Mutating a nanobody against the UPF0102 protein HY044_01295

The starting design was a 120-residue nanobody that lay across a strand and a neighbouring helix of its target, the UPF0102 protein HY044_01295 from the Patescibacteria group. All structures and binding outcomes described here were computed, and none was measured. Residues are numbered sequentially along each chain, without an antibody numbering scheme.

Target sequence: MKQENKLKGSKGENIARVYLQNKGYKIIDQNFENKFGELDLIMSKENTLIFIEVKLKTGDDFGSPEEMINSHKLRQIQNTGVSYLQKFPEIDNLYAQKQIDAVCIVLGPKGKVIRINHYENITF

Starting nanobody: QVQLQESGGGLVQPGGSLRLSCAASGSIAGMIFNGWYRQDPGKGRELVALILIGDATKYAGSVKGRFTISRDNAKNTVYLEMSSLKPEDTAVYYCNALVRISSSSRESFWGQGTQVTVSS

In CDR1, Ile32 rested on target Ile28 and Asp29, and Phe33 on target Glu90 and Ile91. Leu50, Leu52 and Lys58 of CDR2 gathered around target Leu94. In CDR3, Leu98 met target Phe88, Arg100 and Arg106 formed salt bridges with target Asp29, and Ser103 hydrogen-bonded to target Glu33. This design was the current lead at the outset, and each new design was made from the lead and compared with it.

Leu52Trp, in CDR2, was predicted to bind far worse. The leucine had sat against target Ile28, Leu94 and Tyr95, whereas the tryptophan design could not be placed reliably on the target. The large indole ring probably did not fit among these residues.

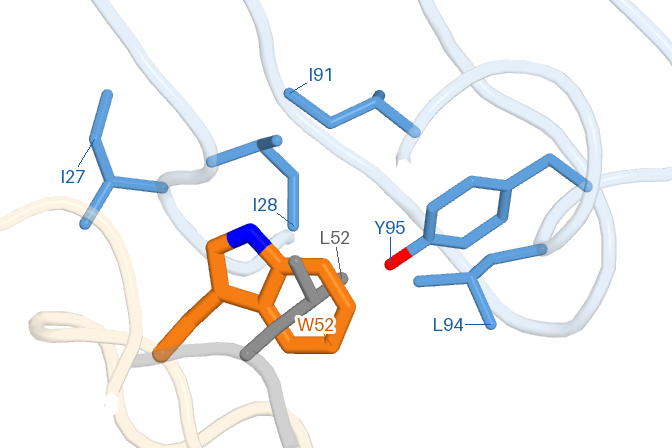
Leu52Trp beside target Ile28, Leu94 and Tyr95, with the old side chain in gray, the new one in orange and target residues in blue. In every panel, a dashed line is a polar contact in that particular model; the discussion ignores those that don't recur across predictions.

Ile53Arg, also in CDR2, was predicted to improve binding and became the current lead. Isoleucine had only grazed target Ile27 and Ile28, but arginine lay against both, suggesting that its long aliphatic stem supplied the reach. Meanwhile, binder Arg100 traded its salt bridge for a hydrogen bond to the backbone of target Gln30, and binder Ser103 lost its side-chain bond to target Glu33.

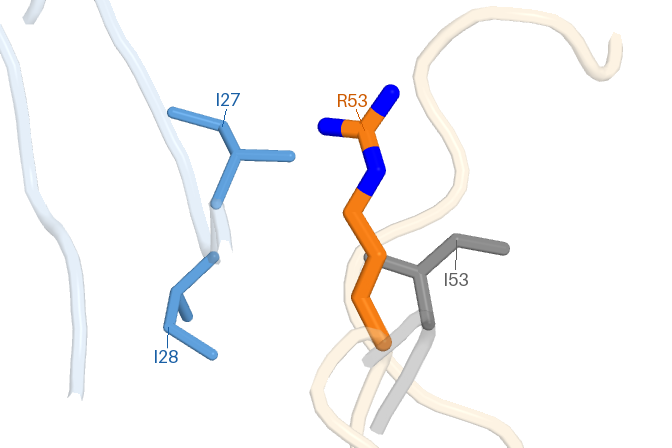
Ile53Arg with target Ile27 and Ile28.

With Ser108Tyr, in CDR3, predicted binding was stronger, and the mutation was carried forward. Serine had made no lasting contact, while tyrosine leaned on target Glu90 and hydrogen-bonded to it. Both side chains carry a hydroxyl, so the benefit probably came from the ring, which adds contact surface and holds that group farther out.

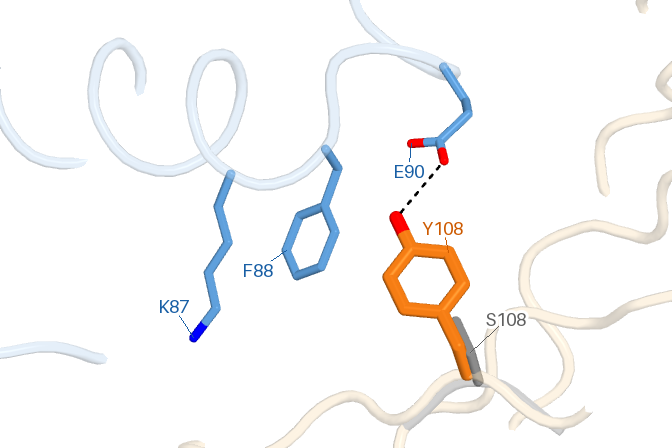
Ser108Tyr with target Lys87, Phe88 and Glu90.

Ala56Leu, in CDR2, was predicted to impair binding. Leucine made fuller contact with target Leu94 and Tyr95 than alanine had, and binder Lys58 also met target Leu94, so the contacts alone do not explain the loss. One possibility is crowding, since binder Leu52 already occupied the same patch.

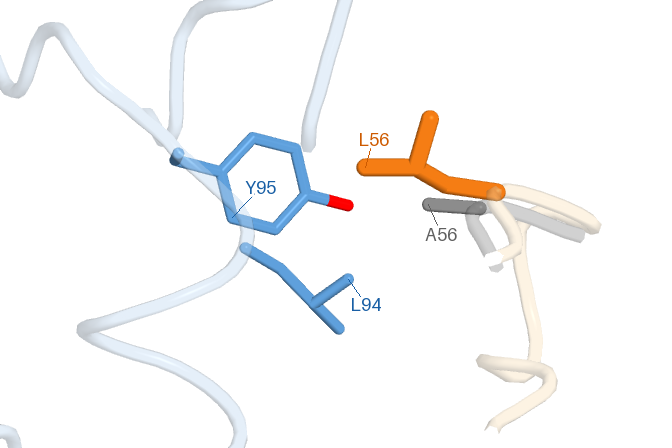
Ala56Leu with target Leu94 and Tyr95.

The double mutant Ile32Thr/Thr57Ser was predicted to bind worse. In CDR1, threonine kept the contact that isoleucine had with target Asp29, while in CDR2, serine lost a faint contact with target Leu94. Both mutations removed nonpolar surface, which may have mattered, but their effects could not be separated.

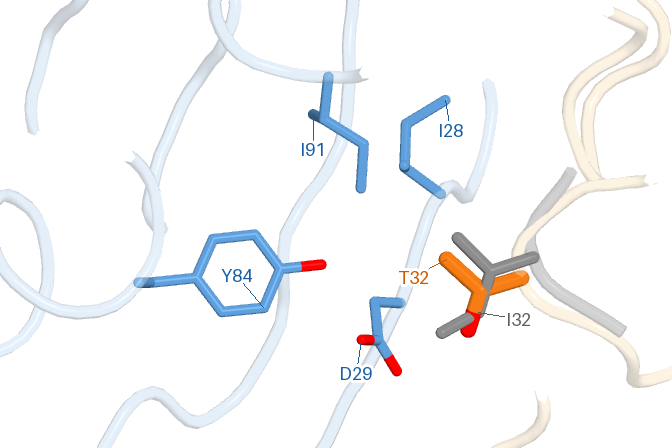
Ile32Thr with target Ile28, Asp29, Tyr84 and Ile91.

Ser103Ala, in CDR3, left predicted binding about the same, and the lead was retained. Like serine, alanine rested against target Glu33 and formed a backbone-to-backbone hydrogen bond with it. Such a bond needs no particular side chain, which probably made the hydroxyl dispensable.

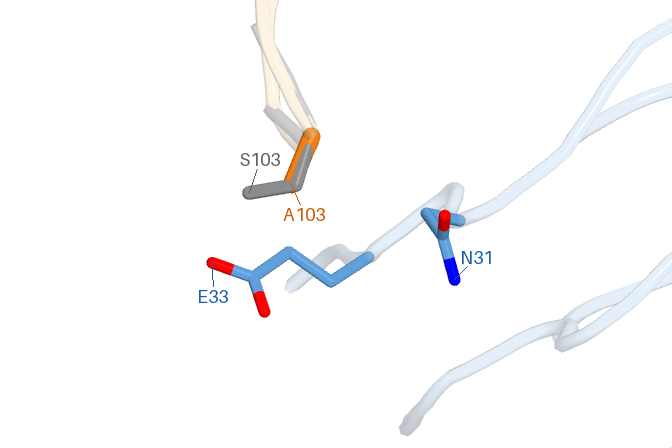
Ser103Ala with target Asn31 and Glu33.

For Gly54Pro, in CDR2, predicted binding was essentially unchanged. Glycine had brushed target Lys26, Ile27 and Ile28, and proline made no lasting contact. Binder Arg53 shifted from target Ile28 to Lys26 and Ser44, binder Leu52 left target Tyr95, and binder Arg100 regained its salt bridge. These gains and losses may have cancelled.

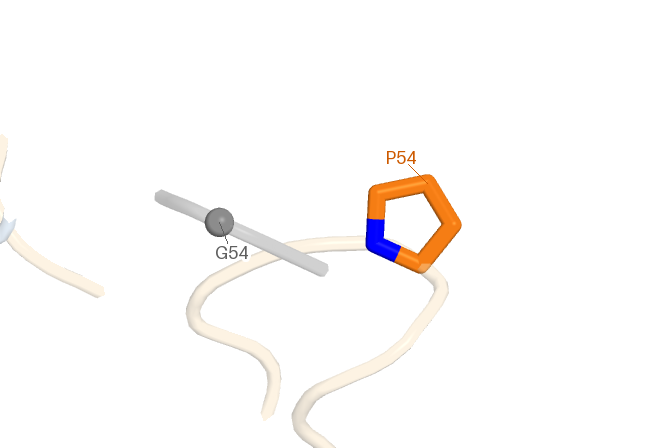
Gly54Pro, with the old binder superimposed on the new pose and no target residue near enough to draw.

Phe33Leu/Ser103Ala was predicted to bind about as well as the current lead. Leucine in CDR1 kept the contact with target Glu90 but lost that with Ile91, which binder Leu52 now touched, and Ala103 again preserved its backbone bond. Since Ser103Ala alone had been neutral, the aromatic ring at binder position 33 also appeared replaceable.

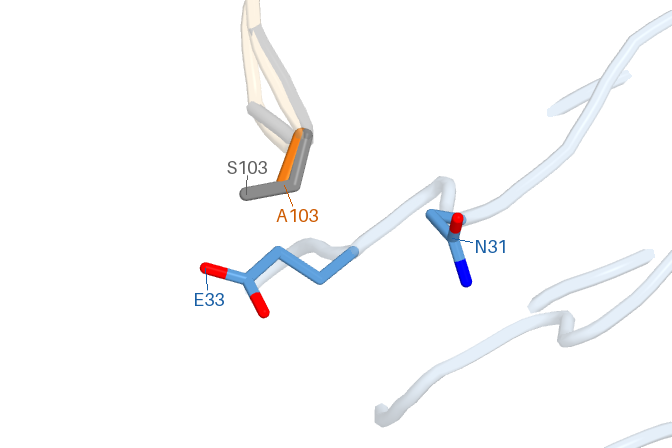
The Ser103Ala mutation of the pair, with target Asn31 and Glu33.

Predicted binding was much weaker with Leu98Lys, in CDR3. Lysine still touched target Phe88, as leucine had, although binder Arg53 lost contact with target Ile28. The likely cost was that of putting a charged group, which prefers water, into a nonpolar site with no salt bridge to compensate.

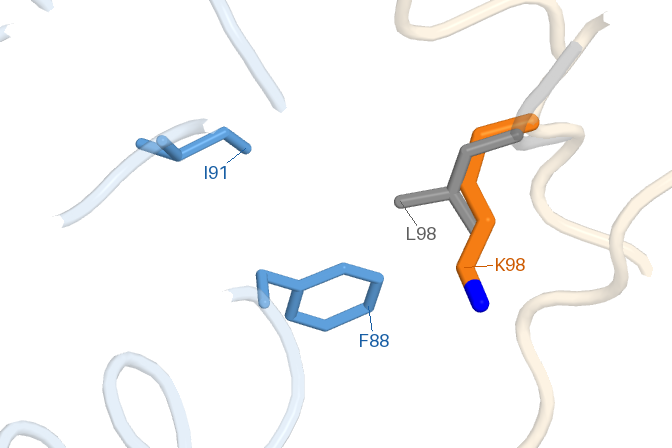
Leu98Lys with target Phe88 and Ile91.

Tyr108Asp was predicted to bind worse. Tyrosine's packing and hydrogen bond with target Glu90 both disappeared, and a new bond from binder Ser103 to the backbone of target Asn31 did not make up for them. Like the original serine, aspartate was probably too short, and its charge may also have been repelled by the glutamate.

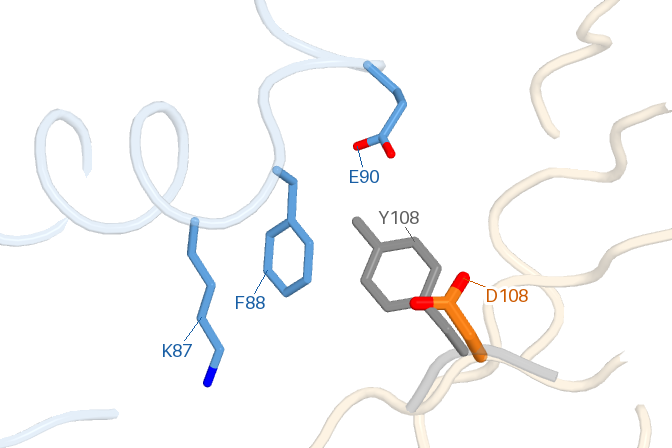
Tyr108Asp with target Lys87, Phe88 and Glu90.

Leu52Ala/Ala56Leu was predicted to bind better and became the current lead. Ala52 gave up target Ile28 but stayed against Leu94 and Tyr95, and Leu56 settled on target Tyr95. Elsewhere, binder Ile32 gained contact with target Ile91, and binder Lys58 with target Asn93. Ala56Leu alone had impaired predicted binding in the same background, so shrinking residue 52 turned a loss into a gain, perhaps by relieving crowding. Leu52Ala was not tried alone, however, so whether Leu56 contributed remained unknown.

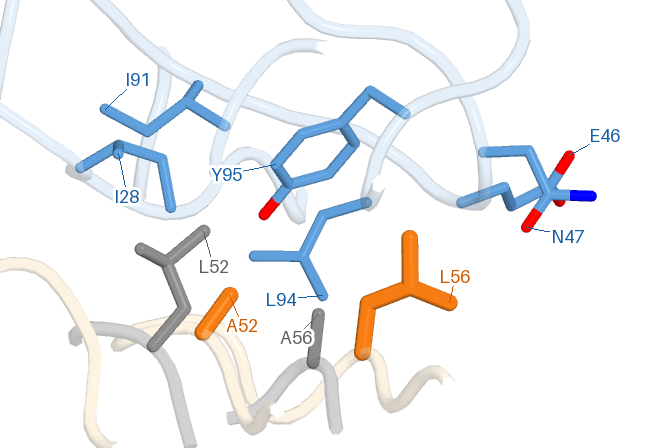
Leu52Ala/Ala56Leu with target Ile28, Ile91, Leu94 and Tyr95.

Ile32Tyr, in CDR1, was predicted to impair binding severely. Isoleucine had fitted against target Asp29 and Ile91, but with tyrosine no dependable binding arrangement emerged. This site between strand and helix probably had too little room for the ring.

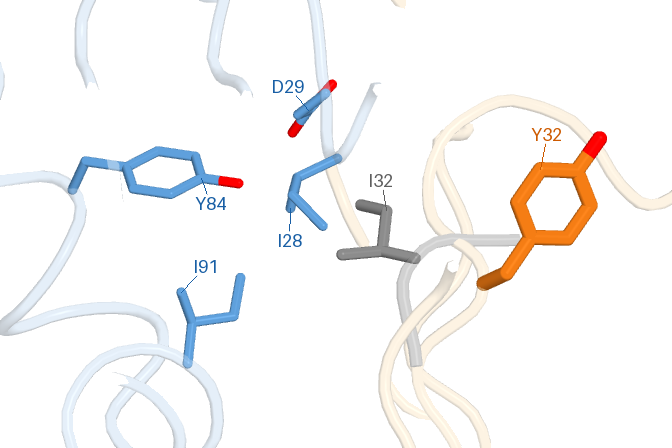
Ile32Tyr with target Ile28, Asp29, Tyr84 and Ile91.

Gly54Asp made no appreciable difference to predicted binding and was not kept. Where glycine had hardly reached the target, aspartate touched its Lys26, Ile28 and Tyr95 and hydrogen-bonded to its Ser44 and Tyr95. The cost of stripping water from a carboxylate may have offset these new interactions.

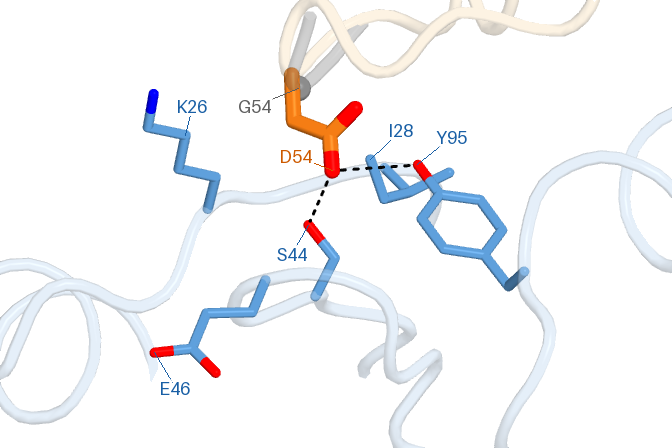
Gly54Asp with target Lys26, Ile28, Ser44, Glu46 and Tyr95.

With Leu56Gln, predicted binding stayed level, and leucine was retained. Glutamine kept leucine's contact with target Tyr95, added target Leu94, and hydrogen-bonded to target Asn47 and the Leu94 backbone. The polar bonds may simply have replaced bonds to water. With alanine at binder position 52, this position thus accepted either a nonpolar or a polar side chain.

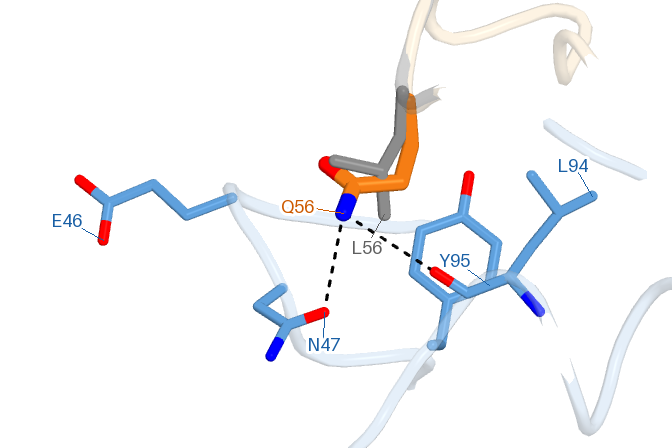
Leu56Gln with target Glu46, Asn47, Leu94 and Tyr95.

Arg106Leu, in CDR3, was predicted to bind far worse. Arginine had formed a salt bridge with target Asp29, bonded to the target's Gln30 backbone and lain against its Phe32 and Phe88. Leucine kept only simple contact with target Asp29 and Phe88. Binder Arg100 and Ser103 also lost their bonds to the target backbone, suggesting that Arg106 had anchored the whole loop.

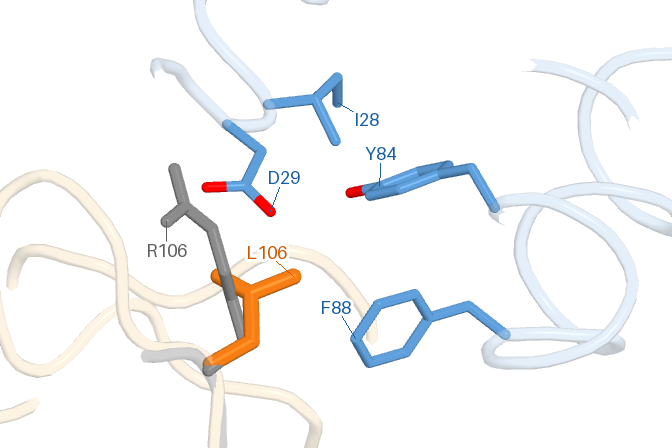
Arg106Leu with target Ile28, Asp29, Tyr84 and Phe88, the old binder superimposed on the new pose.

Arg100Leu, in the same loop, was predicted to bind much like the current lead and was not adopted. The hydrogen bond to the backbone of target Gln30 vanished, and leucine only skimmed target Asp29 and Gln30. The same substitution therefore had very different effects at two arginines, probably because Arg106 held the salt bridge and Arg100 was only an accessory.

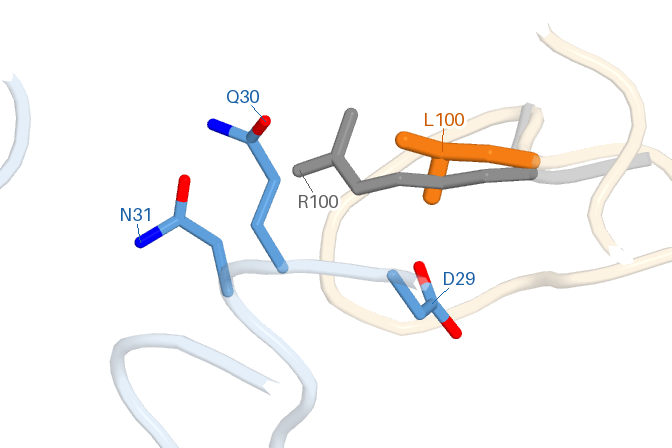
Arg100Leu with target Asp29, Gln30 and Asn31.

The best design overall was Leu52Ala/Ile53Arg/Ala56Leu/Ser108Tyr. It was predicted to bind far better than the starting nanobody, and its interface was modelled with confidence.

Final nanobody: QVQLQESGGGLVQPGGSLRLSCAASGSIAGMIFNGWYRQDPGKGRELVALIARGDLTKYAGSVKGRFTISRDNAKNTVYLEMSSLKPEDTAVYYCNALVRISSSSREYFWGQGTQVTVSS

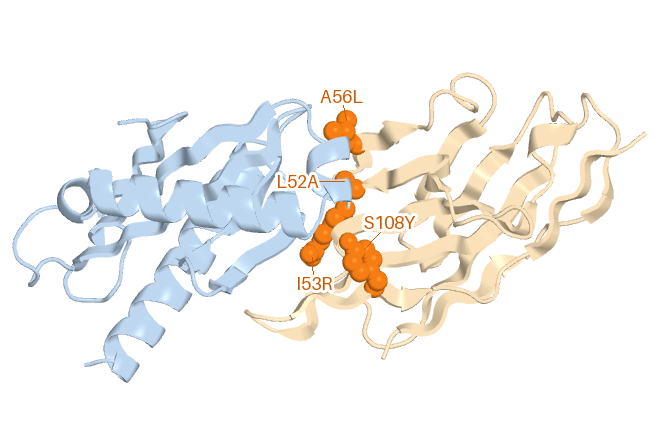
The whole final complex, with the target in pale blue, the binder in pale orange and side chains that differ from the start as orange spheres.

For this target, the predictions favored a binder that spans strand and helix with carefully sized side chains. They favored arginine at binder position 106 to pair with target Asp29, a nonpolar residue such as leucine at 98 against target Phe88, and isoleucine at 32 between target Asp29 and Ile91. Reach appeared useful at 53, where arginine lay along target Ile27 and Ile28, and at 108, where tyrosine bonded to target Glu90. Against target Leu94 and Tyr95, the preferred arrangement was alanine at 52 with leucine or glutamine at 56. Binder positions 33, 54, 100 and 103 tolerated the replacements tried, and extra hydrogen bonds at 54 or 56 brought no predicted gain.

The predictions argued against large aromatic residues at binder positions 32 and 52, leucines at both 52 and 56, a positive charge at 98, a short acidic residue at 108, and the loss of the arginine at 106.